Designing a nanobody against an anti-sigma factor antagonist

A glycine sits within a helix at this binding site, and its lack of a side chain leaves the helix backbone open to a partner. It belongs to the target, an anti-sigma factor antagonist from the Bacteroidota/Chlorobiota group. Every structure and binding outcome here is computed, and none is measured.

Target sequence: MINITKESEKNIHIIKVEGDVDAASSIYLDKAISEALSLGQKRVLIDCNQLEYISSAGLGVFMSYIQDFENSDSRFVLFGLSDRVAGVFEILGLDQLLTIVKTKEEALIRVSNEI

Starting nanobody: QVQLQESGGGLVQPGGSLRLSCIASGRTSGIAIMGWFRQVPGKERTFVSGIYLPRDRTYYVNSVKGRFTISRDRAKNTVYLQMNSLKPEDTAVYYCAAFGEDSTEPYWGQGTQVTVSS

Here is the predicted structure of the unmutated complex.
């Protein structure tokens, strides 16, 4: 079961992902990210504190948007991954290509920092 | 199960090009991601490039972006890595990997050696 909630804090768009992201549910994550891009959001956070499981299909969603965010000069930061889920990101090298931090506070700094 | 067979490695001069191929066989319908990794002796295997098959979306580590292109031939169950502008630091054994859509553990190929040397 997946649940996706969207919030705004000033100029920051926050996508909260809860539950499992697998082949069947990954479409909902995909839609949330694609909507943020199409609306021109420059600062996007993914709140992963309630993300319990992610499969390769789910990781593929994040992979799909790396170049799009680079091309649009947008900031894209994930936070709150459990150690187990973070290990899955490392297998595919996503920890090197995505900005992943531990806490929302760190994420807010990263997405706001121009240096 | 899924079996992966790489080919196309070899010896090439700096600035040269190679095209790697990876043929997937077996139960391939559930594969979500195919990718290329590389390994230098004494170091861990590192990610190079991947393709998310449902949407044909590709990504690359920064060191190869603009020089390498991953692609696939759906009819042949084959993924390619076109490697251009090769540098000595690209020298490694290149491995194909396939990731099942509901799994995080990949299937690996046997590897193919790429050597960039003058």

That glycine is target G60. Numbering runs sequentially along each chain, without an antibody numbering scheme. Edits are always in the binder, and each candidate is compared with the reference, the best design so far.

Candidate 1. Problem: In Y52W+F99L, the original Y52 (CDR2) rests on target G60, and F99 (CDR3) on target I91 and L92. Which is predicted to bind more tightly, candidate or reference? Solution: The reference. The candidate yields no reliable pose. Tryptophan may crowd the helix, or leucine may cover the hydrophobic patch poorly, but the effects cannot be separated.

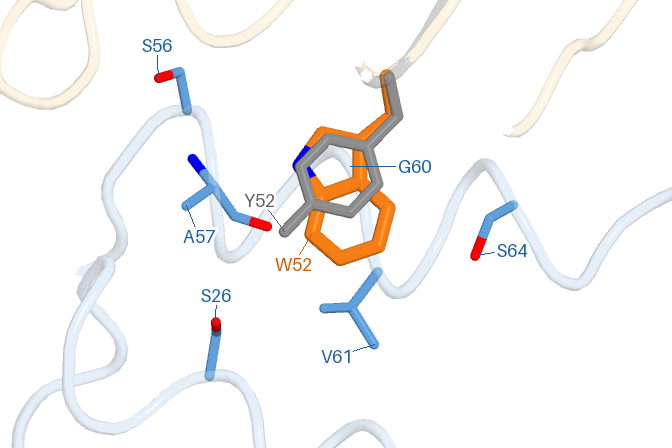
Y52W near target G60, V61 and S64, with the old side chain gray, the new one orange and target residues blue. Throughout, dashed lines are the polar contacts of just the one model drawn; the discussion ignores those that don't recur across predictions.

Candidate 2. Problem: Y52F+R57K alters CDR2, where Y52 covers target G60, and R57 hydrogen-bonds to the backbone of target S64 and pairs with target D68. Does it affect binding at all? Solution: Yes, it strengthens predicted binding and becomes the reference. F52 stays on G60, while K57 keeps only packing against S64 in this model. Shedding a hydroxyl may suit the close fit over glycine, though either edit could be responsible.

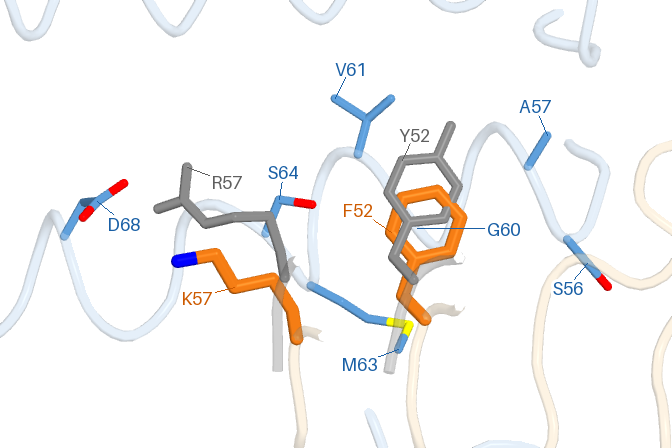
Y52F+R57K beside target G60, S64 and D68.

Candidate 3. Problem: E101 in CDR3 touches target A23, and its backbone hydrogen-bonds to target S55 and A57. Does E101Q leave binding intact? Solution: Yes, essentially untouched in the prediction, so the reference stays. Q101 keeps these contacts, and binder G100 adds a backbone bond to target S56. Backbone bonds probably have little need of the charge.

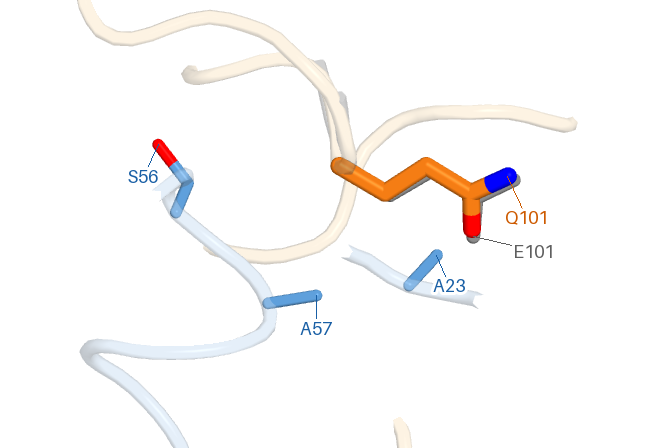
E101Q beside target A23, S56 and A57.

Candidate 4. Problem: R55 in CDR2 forms a salt bridge with target D30 and leans on target S64. Is R55K a good idea or a bad one? Solution: A good one: predicted affinity rises, and this becomes the reference. K55 keeps the bridge and hydrogen-bonds to target S64 and Y65, although binder A32 eases away from target S56. Lysine's compact tip may fit better among these polar groups.

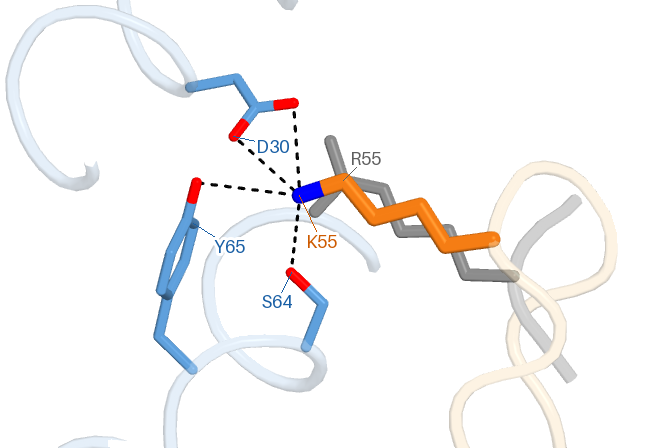
R55K among target D30, S64 and Y65.

Candidate 5. Problem: A32 in CDR1 only grazes target S56 and A57. What would you expect from A32S? Solution: Expect weaker binding, so the edit is dropped. S32 and the backbone of binder G100 both gain hydrogen bonds to S56, so the contacts do not explain the loss. Stripping water from the hydroxyl may cost more than it returns.

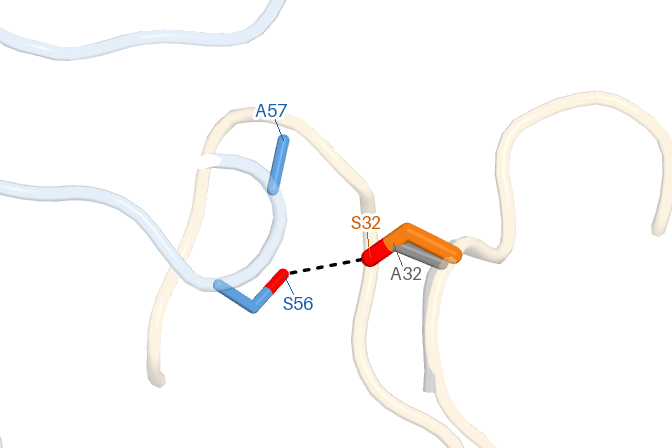
A32S next to target S56 and A57.

Candidate 6. Problem: F52 lies on target G60, while G100 in CDR3 brushes target S56. How would F52T+G100V change the interaction? Solution: It is predicted to weaken it. T52 touches target M63 instead of G60, and V100 remains peripheral. Binder I33 and E101 gain packing, but K55 loses its bond to target S64. Losing the flat ring over glycine is a plausible cause, though neither edit is isolated.

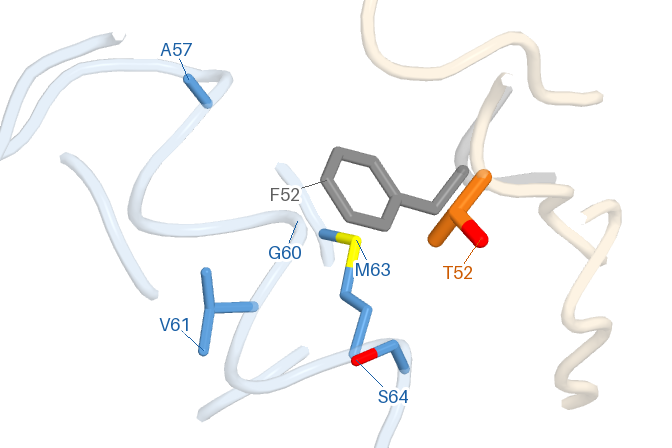
F52T near target G60, M63 and S64.

Candidate 7. Problem: In I33M+K55D, the original I33 (CDR1) packs against target S56, M63 and L92, and K55 bonds with target D30, S64 and Y65. Does candidate or reference bind more tightly? Solution: The reference, by a wide predicted margin. No trustworthy pose emerges. Aspartate would plausibly repel D30, and methionine may fit differently from branched isoleucine, so either could contribute.

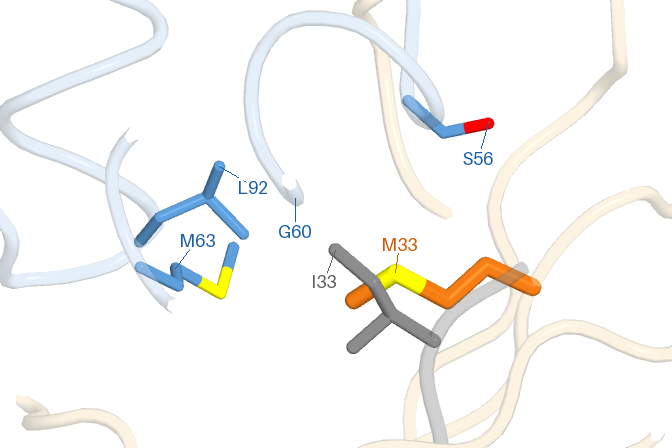
I33M near target S56, G60, M63 and L92.

Candidate 8. Problem: Y59 in CDR2 lies against target M63 and L97. Does Y59R do anything to binding? Solution: Yes, it weakens it in the model. R59 packs against target M63 and I66, hydrogen-bonds to Q67 and pairs with E70, while binder F47 loses target G93. The new polar contacts may not repay the cost of fitting a long cation here.

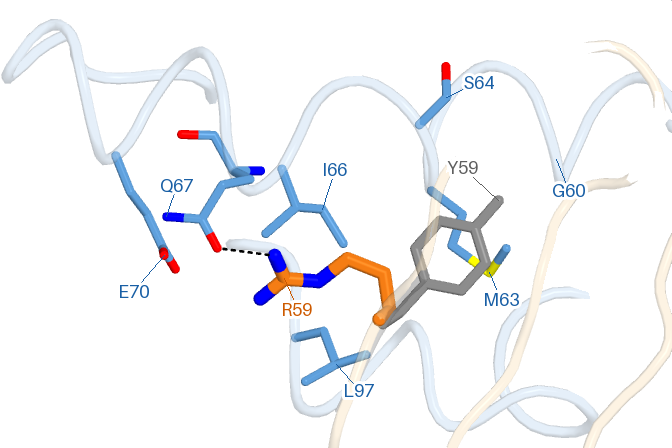
Y59R near target M63, I66, Q67 and E70.

Candidate 9. Problem: E101 still touches target A23 and bonds through its backbone to target S55 and A57. Does E101Q leave binding intact now that K55 is present? Solution: Yes, predicted binding is about the same. Q101 preserves these contacts, again suggesting that the charge is dispensable.

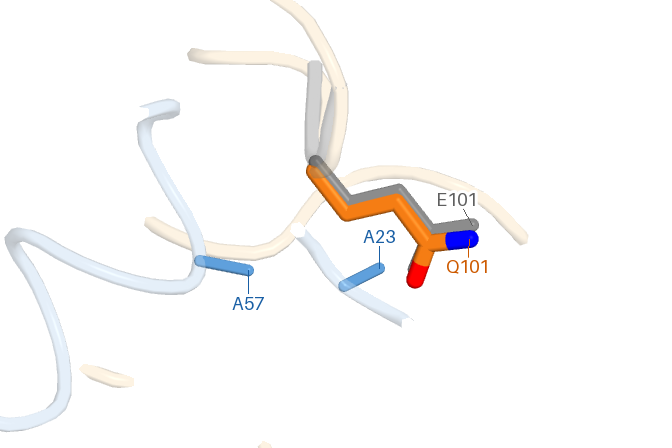
E101Q beside target A23 and A57.

Candidate 10. Problem: In the current reference, K57 rests on target S64 and does form a salt bridge with target D68. Is the reversion K57R a good idea or a bad one? Solution: Neither, as predicted binding holds steady, and K57 stays. Arginine keeps both contacts and adds a bond to the S64 backbone. Either cation seems adequate, hinting that F52 drove the gain in candidate 2.

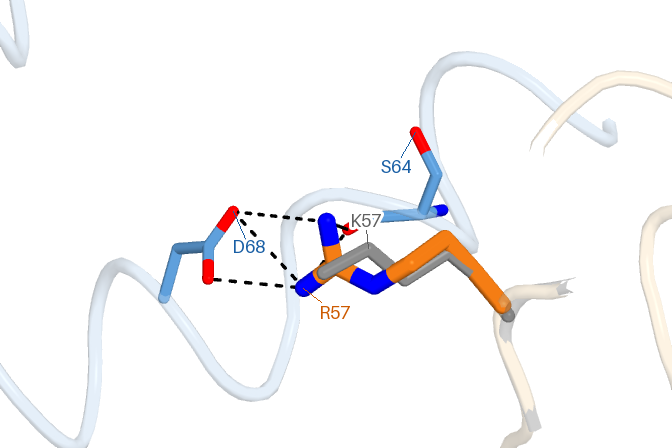
K57R beside target S64 and D68.

Candidate 11. Problem: In CDR3, D102 hydrogen-bonds with target A23 and Y53, and T104 touches target S55 and V88. What would you expect from D102Y+T104I? Solution: Expect roughly unchanged binding, so neither edit is kept. Y102 packs against target D22 and A23, and I104 against target S56, L59, V88 and I91. Binder E101 trades its backbone bond with target A57 for one with A23. The loop may be rearranging without improving its fit.

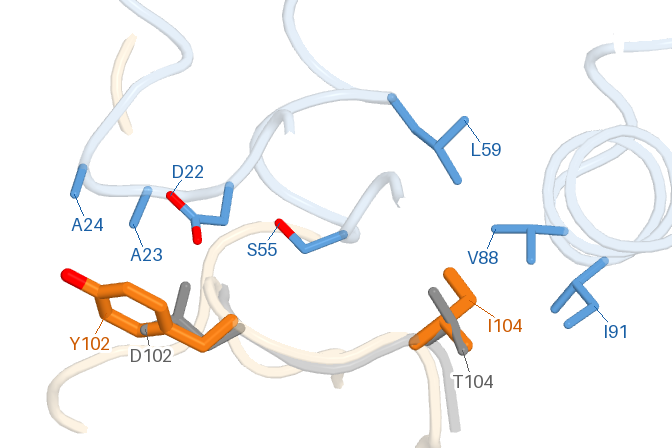
D102Y+T104I near target D22, A23, L59, V88 and I91.

Candidate 12. Problem: G100 skims target S56, and D102 bonds with target A23 and Y53. How would G100Q+D102E change the interaction? Solution: It is predicted to make little difference. Q100 stays marginal. E102 keeps the bonds and packs against A23, but brings its charge near that of target D22, so small effects may cancel.

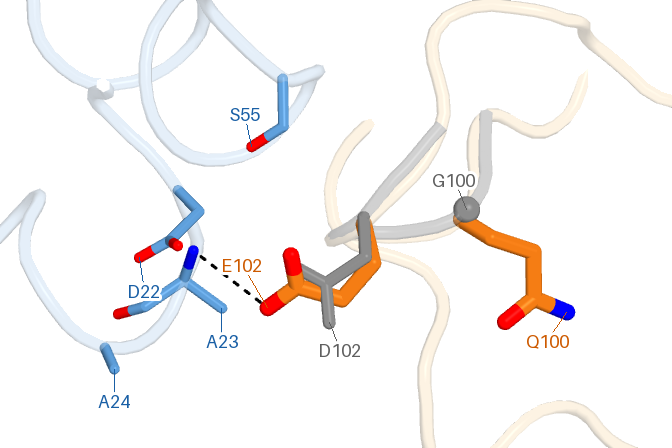
G100Q+D102E near target D22, A23 and S55.

Candidate 13. Problem: I33 sits against target S56, M63 and L92. Compare the I33A variant with the reference: which binds more tightly? Solution: The reference is predicted to be far stronger. The variant has no dependable pose. This single edit suggests that isoleucine supplies essential hydrophobic bulk, which a methyl group cannot replace.

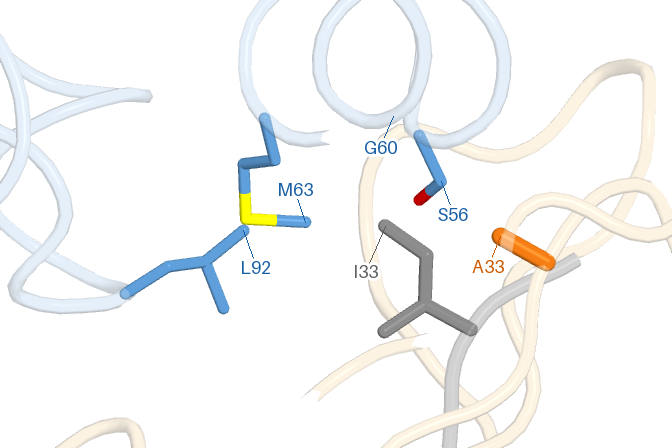
I33A facing target S56, G60, M63 and L92.

Candidate 14. Problem: G100 makes only glancing contact with target S56. Does G100D do anything to binding? Solution: Not really, it is computed to be neutral and is not kept. D100 hardly reaches the target either, so its charge probably stays in solvent.

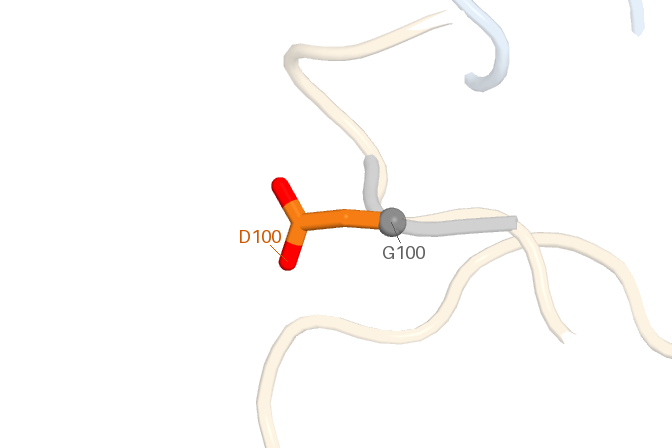
G100D, with no target residue close enough to draw.

Candidate 15. Problem: Y59 packs against target M63 and L97. Does Y59E leave binding intact? Solution: Yes, and it improves the prediction, giving a new reference. E59 touches target M63 and I66 without forming a salt bridge. Binder F37 gains target L92, and F52 gains target V61 and S64, while T104 loses target S55. A side chain smaller than tyrosine or arginine may let the binder settle closer, though the role of charge is unclear.

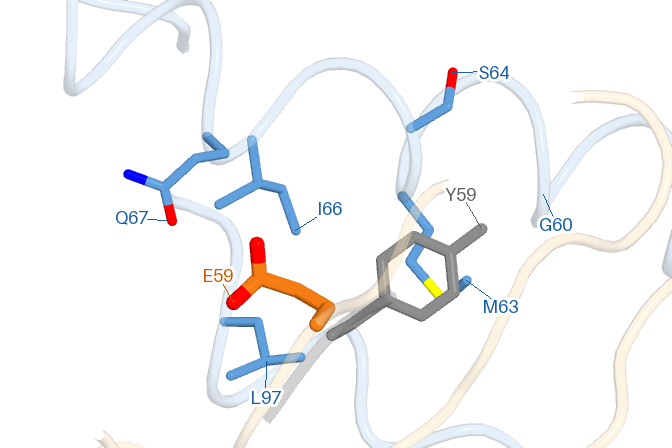
Y59E near target M63, I66 and L97.

Candidate 16. Problem: G100 still just brushes target S56. With E59 present, is G100D a good idea or a bad one? Solution: Neither, since modelled binding holds steady. D100 remains at the edge. Binder D102 no longer sits close to the like charge of target D22, with no evident benefit.

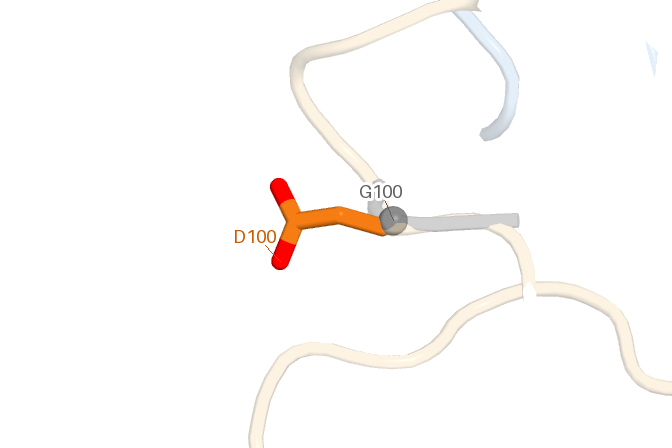
G100D, with no target residue within drawing range.

Candidate 17. Problem: S103 in CDR3 hydrogen-bonds through its backbone to target S56. What would you expect from S103T? Solution: Expect much the same binding, so S103 stays. T103 retains the bonds, which probably makes the extra methyl group unimportant.

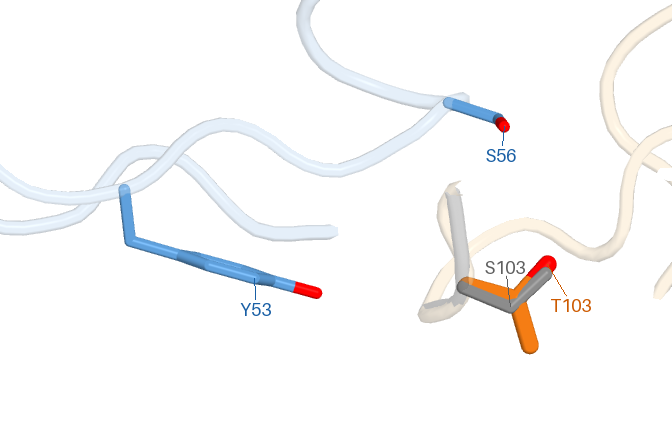
S103T beside target Y53 and S56.

Candidate 18. Problem: A32 lightly touches target S56 and A57, while E101 contacts target A23, S55 and A57. How would A32S+E101Q change the interaction? Solution: It would weaken it, by prediction. Q101 keeps its contacts, and S32 makes no hydrogen bond this time. Serine is the likely cause, since on earlier references it hurt alone while E101Q was neutral.

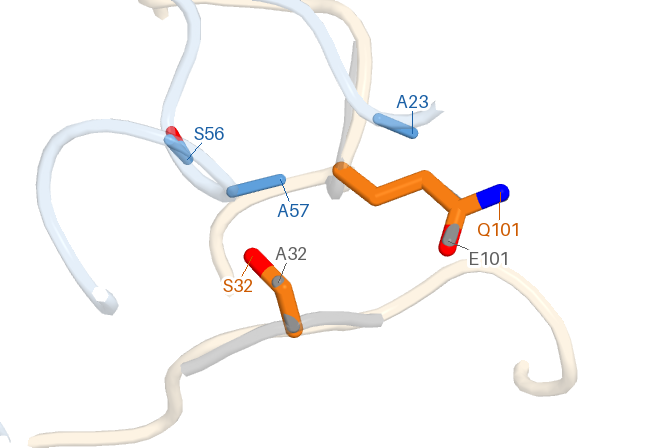
A32S+E101Q near target A23, S56 and A57.

Candidate 19. Problem: K57 leans on target S64 and pairs with target D68. With E59 present, which binds more tightly, the K57R variant or the reference? Solution: Neither, as their predictions look equivalent, and the reference stays. R57 again adds a bond to the S64 backbone, but the shared salt bridge probably matters more.

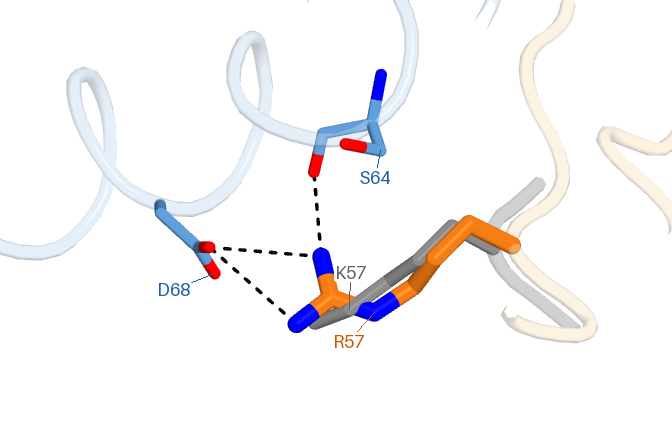
K57R next to target S64 and D68.

The best design overall is candidate 15, carrying Y52F+R55K+R57K+Y59E. Its modelled interface is confident, and its predicted binding is far better than that of the starting nanobody.

Final nanobody: QVQLQESGGGLVQPGGSLRLSCIASGRTSGIAIMGWFRQVPGKERTFVSGIFLPKDKTEYVNSVKGRFTISRDRAKNTVYLQMNSLKPEDTAVYYCAAFGEDSTEPYWGQGTQVTVSS

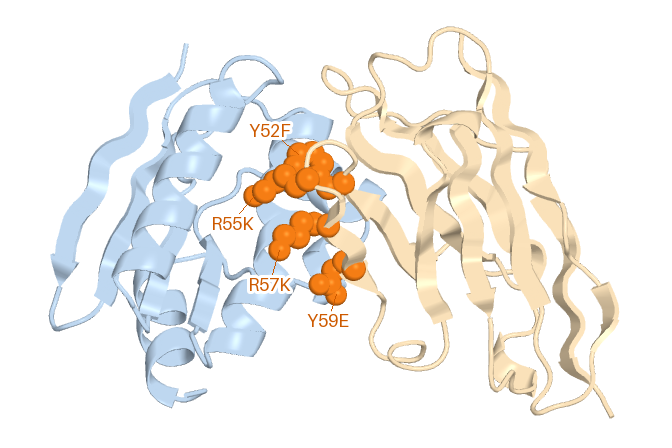
The final complex, with the target pale blue, the binder pale orange and side chains that differ from the start as orange spheres.

The predictions favor hydrophobic cover for target G60, I91 and L92. In the binder, that means isoleucine at 33, phenylalanine at 52, and F37, F47 and F99 around L92. Along the acidic edge they favor lysine at binder 55 for target D30, and either lysine or arginine at 57 for target D68. Glutamate is the best residue tried at binder 59, beside target M63 and I66.

Binder positions 101 to 103 hold the region around target Y53 to A57 mainly through backbone bonds. They tolerate the side chains tried, as position 100 does glutamine and aspartate.

The predictions argue against I33A, A32S and Y59R. They also disfavor Y52W+F99L, F52T+G100V and I33M+K55D, though only as pairs. An added hydrogen bond or salt bridge does not by itself improve predicted binding to this target.